Designing an antibody against a Noctuidae Kazal-like domain

The target is a Kazal-like domain-containing protein from Noctuidae, possibly just one domain of it: MDYKLVFFVALMMSSAMSVPRGPSCPCPKIYMPVCAMVSNHKTTFNSMCEYQCEQNFVLHNGGTMELLYTGSRCQ

The starting design is an antibody Fv: VH: EVQLQQSGAELVRPGASVKLSCTTSGFDITDTLLHWVKQRPEQGLEWIGRLQPDRGITKYDPKFQGKATITVDTSSNTAYLHLSSLTSEDTAVYYCDGLHPNDLEDYWGPGTSVTVSS VL: DIVMTQSPSSLTVTTGEKVTMTCKSSQSLYLSMYNKNFLTWYQQKPGQSPKLLIYWASNRASGVPDRFTGSGSGTDFTLSISGVQAEDLAVYYCQNALTSVVTFGAGTKLELK

Predicted starting complex, target first:
């Protein structure tokens, strides 16, 4: 297991939050927000679809994601 | 009651830039997901892009990359559409289209008319 | 990008008639995560903003009369108006609401004789 890749991806994920890195994930025009912890940063997703899209990317690159709650943006 | 207010009509020269606004009334813009849509005279609807105001995250149709820039000032409840290097093809009405959290029914602003003429 | 094809481009009818128009998408608009077809219908009356008519292919938005019926699934969708009224004069647009890049059909213009 390559923990160096995990650290590198975690840093990239912080930067990637401002850059759309999931354009291959078709997600619908809805706003059903969820709040998650993405590598120690609270992050609001427009829907569960965007959360799962980002989760696939983050987990494959050794990062962490935890769903905190649904139904509202991060406070 | 949630309302979207849009800035007034613009008459501009080719090559200029314009900044159109969309302001939420009675609701915090950070609780809204916003889309921008273009409609040329006598023509259909074209999606420009979207904004997630609380994160400042945007997504654009590739056709509008370099033409349109969406920004937000959350303290004034206002989103902006910046259009650069205007040509006659930019003559259109520009709408903002908003979504409330957990509400499937969107609502549209009244539109802003932009006329590009020499 | 998902191409949305509407037909006919225009219809001319008399009040009281039933009107049917179609929208076809180049790809399925069904998403299993939500068990819904993400097809939206808008009504745009002359000089006005678009107004939401139907979401999820068949759900009428608030305040939309029950003479408007949306149906269909996958790639083939229909909007019907039973007993057309004068206030129904508009252009009707379908919209792909499934993908990140939103796309619209070219519209069907409804006119009265």
């Amino acid at each position: 297991m390559d923990y160096k890749l995990v650290f590198f991806v975690a840093l990239m994920m912080s930067s990637a939050m401002s850059v759309p890195r999931g354009p291959s994930c078709p997600c619908p025009k809805i706003y059903m927000p969820v709040c998650a912890m993405v590598s120690n940063h609270k992050t609001t997703f427009n829907s569960m679809c965007e959360y799962q899209c980002e989760q696939n990317f983050v987990l494959h690159n050794g990062g962490t994601m935890e769903l905190l709650y649904t139904g509202s943006r991060c406070q | 009651e949630v309302q979207l207010q849009q800035s007034g009509a613009e008459l501009v020269r080719p090559g200029a830039s314009v900044k159109l606004s969309c302001t939420t009334s009675g609701f915090d813009i950070t609780d809204t997901l916003l889309h921008w849509v273009k409609q040329r005279p006598e023509q259909g609807l074209e999606w420009i892009g979207r904004l997630q105001p609380d994160r400042g995250i945007t997504k654009y149709d590739p056709k509008f990359q370099g033409k349109a820039t969406i920004t937000v000032d959350t303290s004034s409840n206002t989103a902006y559409l910046h259009l650069s290097s205007l040509t006659s093809e930019d003559t259109a009405v520009y709408y903002c289209d908003g979504l409330h959290p957990n509400d499937l029914e969107d609502y549209w602003g009244p539109g802003t008319s932009v006329t590009v003429s020499s | 990008d998902i191409v949305m094809t509407q037909s006919p481009s225009s219809l001319t009818v008399t009040t009281g008639e039933k009107v049917t128009m179609t929208c076809k998408s180049s790809q399925s608009l069904y998403l299993s995560m939500y068990n819904k077809n993400f097809l939206t219908w808008y009504q745009q009356k002359p000089g006005q903003s678009p107004k939401l008519l139907i979401y999820w292919a068949s759900n009428r938005a608030s305040g939309v009369p029950d003479r408007f019926t949306g149906s269909g699934s996958g790639t083939d969708f229909t909007l019907s108006i039973s007993g057309v009224q004068a206030e129904d004069l508009a252009v009707y647009y379908c919209q792909n609401a499934l993908t990140s890049v939103v796309t619209f059909g070219a519209g069907t213009k409804l006119e009265l004789k």

Structures and binding outcomes are all computed with a model, not measured. Numbering runs sequentially along each chain. Antibody residues are marked VH or VL, and unmarked residues are the target's.

The Fv sits over the target loop from P26 to P33. K29 forms salt bridges with VH D97 and VH D106 and hydrogen bonds with VL Y42 and VL A97. CDR-L1 covers P28 and I30, while CDR-H3 lies along Y31, M32 and P33. To one side, CDR-H2 meets the strand at T43 and T44, and CDR-H1 reaches R73. Each design is compared with the parent sequence, the best found so far.

1. What does VH H100R with VL L31I do? VH H100 grazes Y31, and VL L31 rests on P28. Result: The design is far less likely to bind, by the model, which finds no reliable pose. The added charge or the β-branched isoleucine could be responsible.

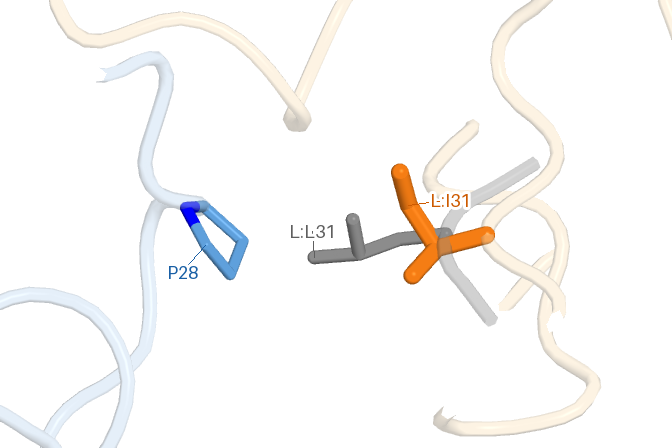
VL L31I near P28, overlaid on the parent's pose, with the old side chain gray, the new one orange and target residues blue. In every panel, a dashed line is a polar contact in that particular model; the description keeps to bonds found in a majority of the models.

2. How does VL L98V fare? This CDR-L3 leucine only brushes P26, C27 and P28. Result: Predicted binding is much weaker, with no dependable pose. Such light contacts do not explain the drop.

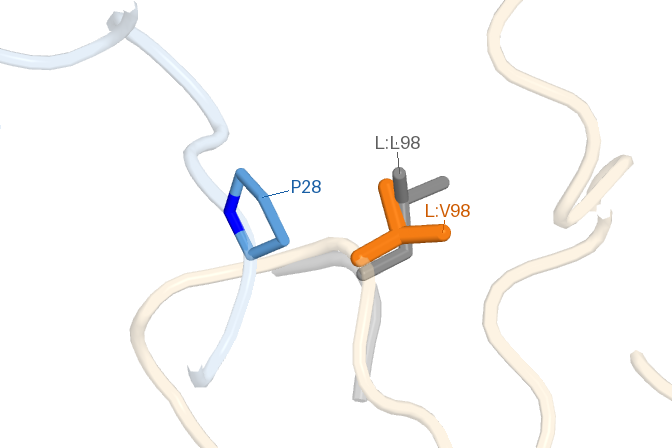
VL L98V near P28, overlaid on the parent's pose.

3. What follows from VH D54T/L99T with VL A97S? VH D54 lies at the edge of T44 and R73, VH L99 presses against K29 and I30, and VL A97 bonds to K29 backbone to backbone. Result: The model rates binding far less likely and cannot place the Fv with confidence. Polar groups may suit the nonpolar surroundings of I30 poorly, but no substitution is isolated.

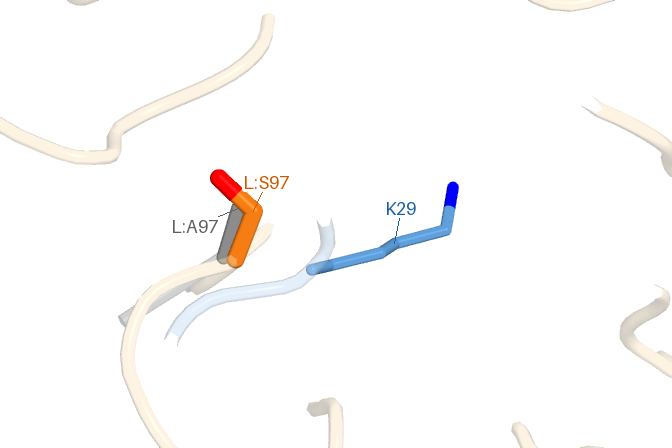
VL A97S near K29, overlaid on the parent's pose.

4. What about VH R55N/L99G/L104I? VH R55 lies along T43 and T44, hydrogen bonding to the T44 backbone. VH L99 covers K29 and I30, and VH L104 meets M32. Result: Predicted binding weakens sharply, and no convincing pose emerges. Asparagine's shorter reach and glycine's missing side chain could both contribute.

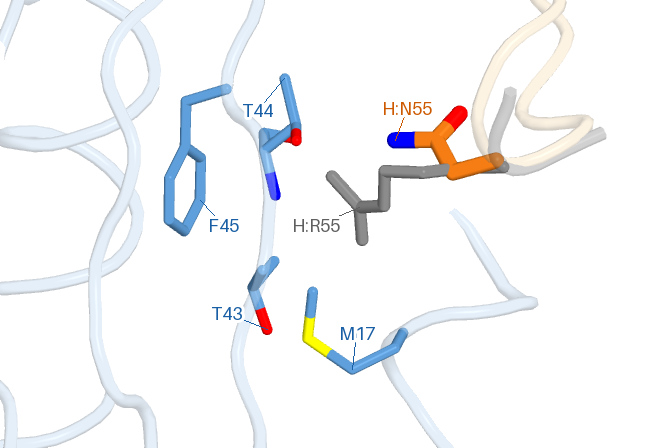
VH R55N with T43, T44 and F45, overlaid on the parent's pose.

5. What is the effect of VH D106Q with VL F38I? The aspartate pairs with K29, and the phenylalanine sits against P28 and I30. Result: Binding is predicted to be much weaker, and the pose is uncertain. Glutamine cannot form the salt bridge and isoleucine lacks the flat ring; either loss might matter.

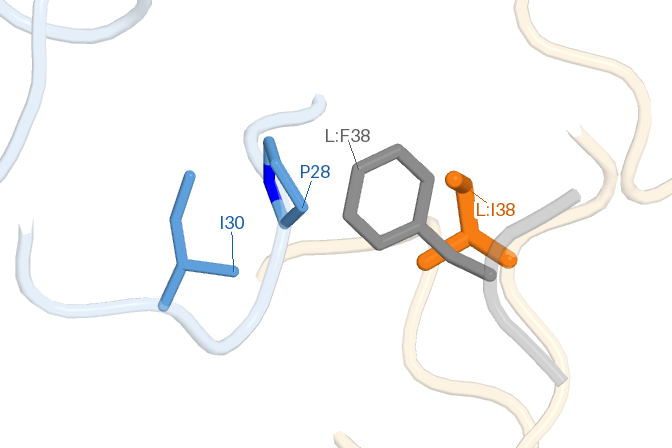
VL F38I beside P28 and I30, overlaid on the parent's pose.

6. How does VL L31E compare? The leucine makes a nonpolar contact with P28. Result: This design is far less likely to bind, by the model, and has no trustworthy pose. A carboxylate is probably a poor neighbor for the proline ring. The starting design remains the parent sequence.

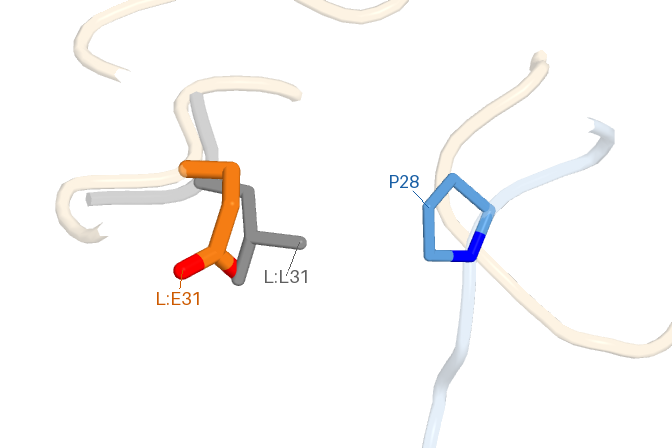
VL L31E near P28, overlaid on the parent's pose.

7. What happens with VH P101A and VL L98V together? VH P101 touches Y31 and P33, while VL L98 skims P26 through P28. Result: Predicted binding is stronger, and both substitutions enter the parent sequence. VH A101 keeps the proline's contacts, and VL V98 gains a backbone hydrogen bond with C27. VL Y34 now rests on C49, though VL S100 loses its bond to C25. Since the valine alone fared badly, removing the proline probably helps, perhaps by freeing the CDR-H3 backbone.

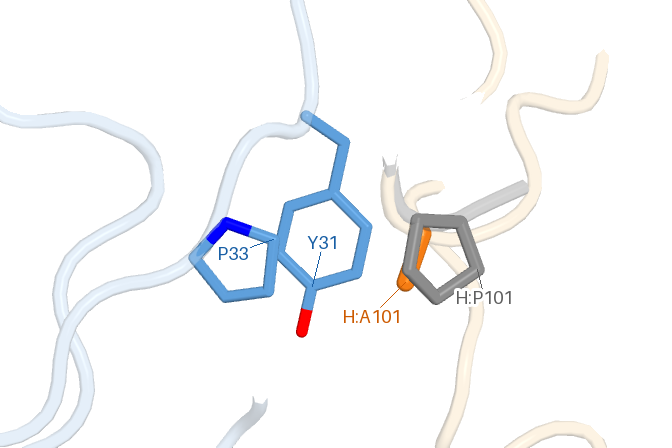
VH P101A beside Y31 and P33, with the earlier binder overlaid on the new pose.

8. What comes of VH R55Q/A101H? The arginine follows T43 and T44, and the alanine meets Y31 and P33. Result: Predicted binding is essentially unchanged, so the parent sequence stays. VH Q55 hydrogen bonds to the K42 and T44 backbone, VH H101 keeps the alanine's contacts, and VL F38 loses touch with I30. Apparently the strand needs no positive charge, and VH 101 has room for a ring.

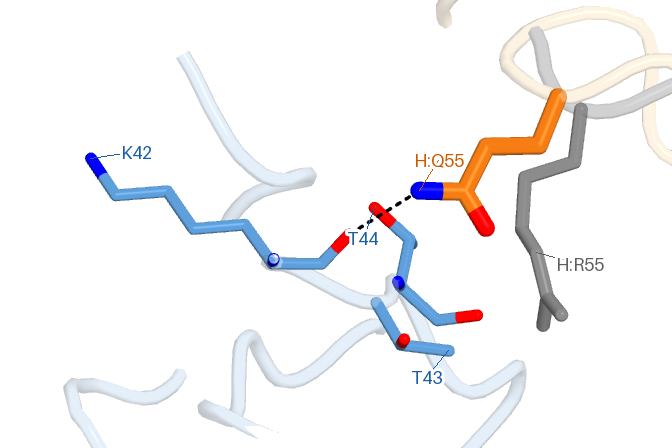
VH R55Q beside K42, T43 and T44.

9. How does VL Y34P/F38L perform? Both aromatic rings contact P28 and I30, and VL Y34 also touches C49 and hydrogen bonds to its backbone. Result: The model makes binding far less likely and offers no firm pose. The pair removes broad aromatic surfaces and a hydroxyl, and proline may also distort CDR-L1.

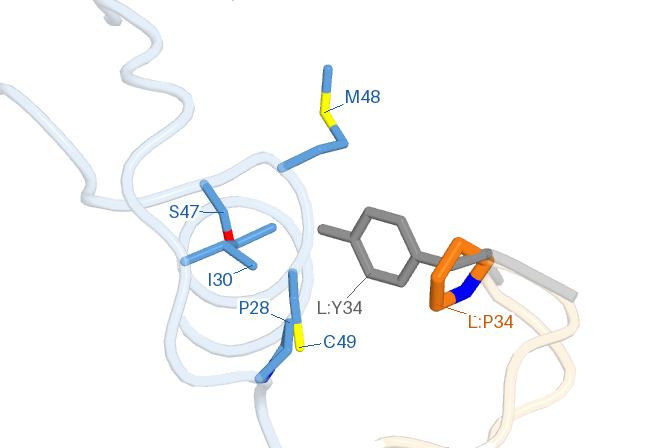
VL Y34P with P28, I30 and C49, overlaid on the parent's pose.

10. What do VH R55N/L99I and VL Q95F bring? VH R55 bonds to the T44 backbone, VH L99 now lies against I30 and Y31, and VL Q95 just reaches K29. Result: Predicted binding is weaker. VH N55 and VH I99 only graze T44 and Y31, respectively. VL F95 settles against K29, but the bond from VL Y42 to that lysine disappears. The lost contacts plausibly outweigh the new one.

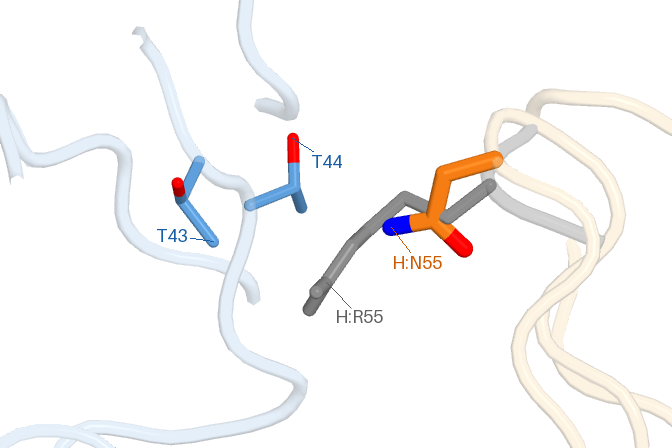
VH R55N beside T43 and T44.

11. What does VL L31H do? The leucine still rests on P28. Result: The design is more likely to bind, by the model, and becomes the parent sequence. Histidine keeps the P28 contact and adds a hydrogen bond to the P26 backbone. VH R50 gains a salt bridge with E50, and the backbone bond to C27 passes from VL V98 to VL S100. Unlike glutamate, histidine can both cover a proline and donate a hydrogen bond, which may explain their different outcomes.

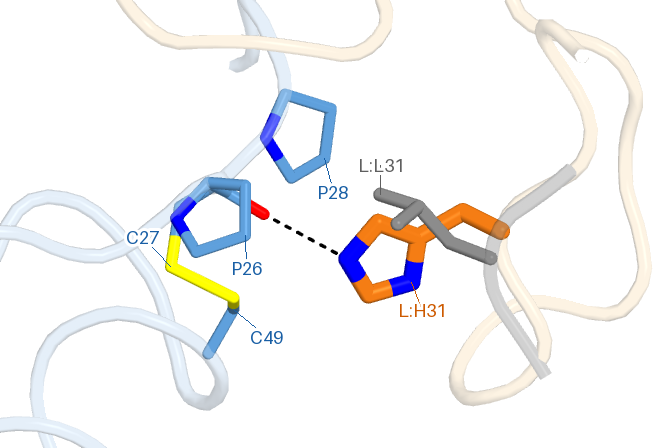
VL L31H beside P26, C27 and P28.

12. What about VH T30R/D31I/L33I? VH T30 hydrogen bonds to R73, VH D31 forms a salt bridge with it, and VH L33 touches Y31 and N46. Result: Predicted binding falls steeply. VH I33 retains the leucine's contacts, but VH I31 cannot pair with R73, and VH R30 brings positive charge close to it. VL H31 also loses its bond to P26. Replacing attraction with repulsion at R73 is the likeliest cause, despite a new salt bridge between VH R55 and E54.

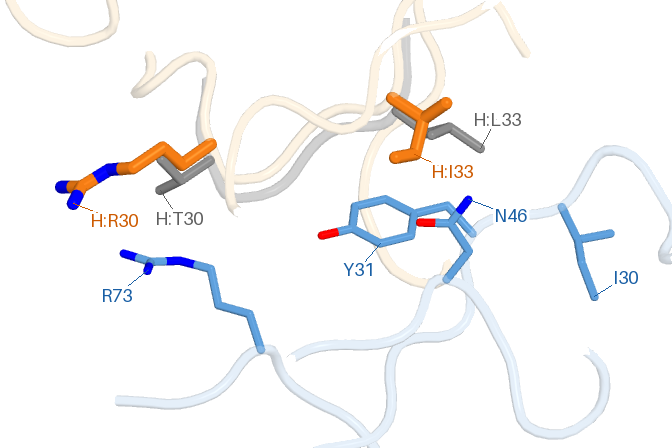
VH T30R/L33I with Y31, N46 and R73.

13. How does VH A101P with VL M33L fare? The alanine contacts Y31 and P33, and the methionine lies against helix residues M48, C49 and Q52. Result: Much weaker binding is predicted. VH P101 keeps only Y31, and VL L33 only C49. The salt bridges from VH R50 to E50 and VH D54 to R73 vanish, as does the hydrogen bond from VH Q52 to N46. This suggests a shifted fit, though either substitution could cause it.

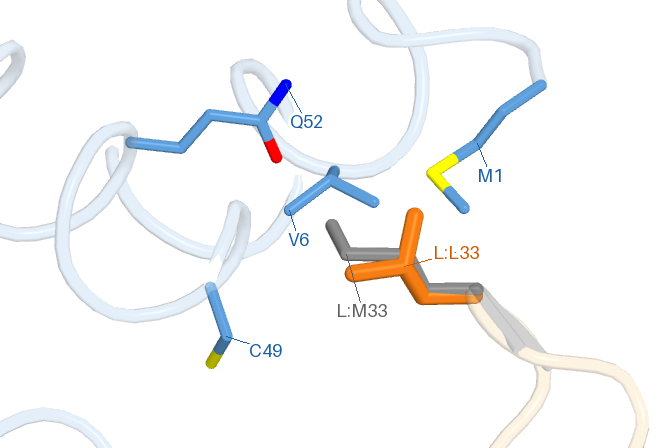
VL M33L near C49 and Q52, with the earlier binder overlaid on the new pose.

14. And VH A101P alone? The alanine again starts against Y31 and P33. Result: Binding is far less likely, by the model. Proline keeps both contacts, yet VH Q52 loses its bond to N46 and VH D54 its salt bridge with R73. This substitution could therefore account for the previous drop. With alanine and histidine both accommodated here, proline's constrained backbone seems a likelier problem than its size.

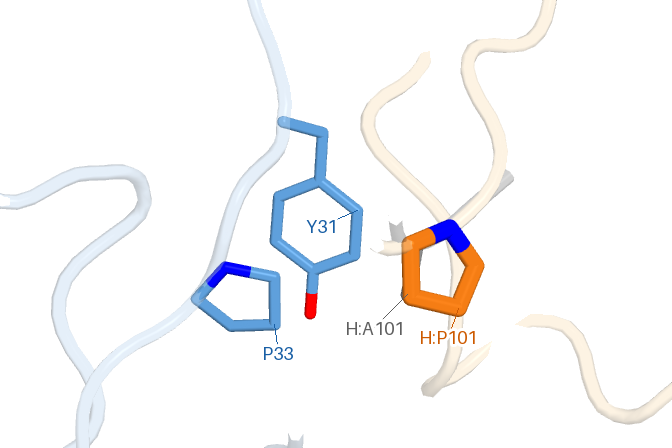
VH A101P beside Y31 and P33.

15. What results from VH T30L with VL M33L/V101S? VH T30 touches and hydrogen bonds to R73, VL M33 covers M48, C49 and Q52, and VL V101 has no lasting target contact. Result: Predicted binding is stronger, and all three substitutions are kept. VH L30 leans on R73 without the hydrogen bond, VL L33 preserves the helix contacts, and VL S101 stays clear of the target. These contacts do not explain the gain or single out its source.

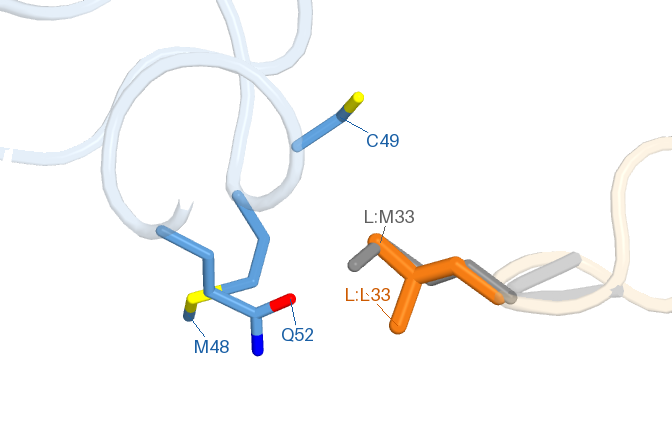
VL M33L beside M48, C49 and Q52.

This last design is the best overall, with a confidently modelled interface and much stronger predicted binding than the start. It carries VH T30L/P101A and VL L31H/M33L/L98V/V101S: VH: EVQLQQSGAELVRPGASVKLSCTTSGFDILDTLLHWVKQRPEQGLEWIGRLQPDRGITKYDPKFQGKATITVDTSSNTAYLHLSSLTSEDTAVYYCDGLHANDLEDYWGPGTSVTVSS VL: DIVMTQSPSSLTVTTGEKVTMTCKSSQSLYHSLYNKNFLTWYQQKPGQSPKLLIYWASNRASGVPDRFTGSGSGTDFTLSISGVQAEDLAVYYCQNAVTSSVTFGAGTKLELK

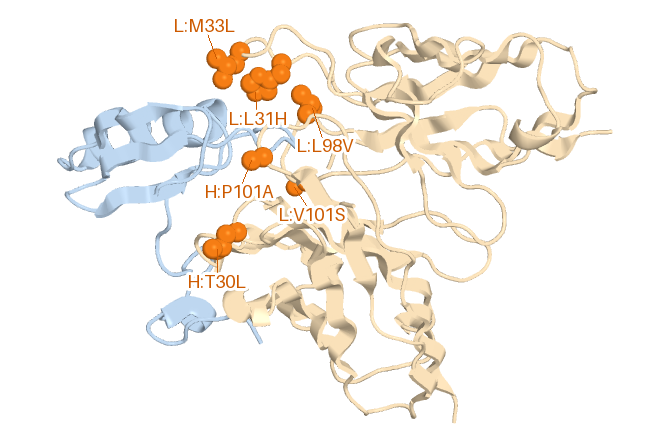
The final complex, with the target pale blue, the binder pale orange and side chains that differ from the start as orange spheres.

What does this target want from a binder? The predictions favor surrounding K29 with acids at VH 97 and VH 106 and a tyrosine hydroxyl at VL 42. Around P28 and I30 they favor histidine at VL 31, aromatic rings at VL 34 and VL 38, and leucine at VH 99. Alanine at VH 101 and leucine at VH 104 suit the stretch from Y31 to P33.

Farther out, they favor aspartates at VH 31 and VH 54 for R73, arginine at VH 50 for E50, a long hydrogen-bond donor at VH 55 for the T44 backbone, and a nonpolar side chain at VL 33 for the helix. Many of these preferences rest on modelled contacts or combined substitutions.

The predictions argue most directly against proline at VH 101, glutamate at VL 31, and VL L98V on its own. Less certainly, they disfavor positive charge beside R73, asparagine at VH 55, and stripping the aromatic rings from CDR-L1.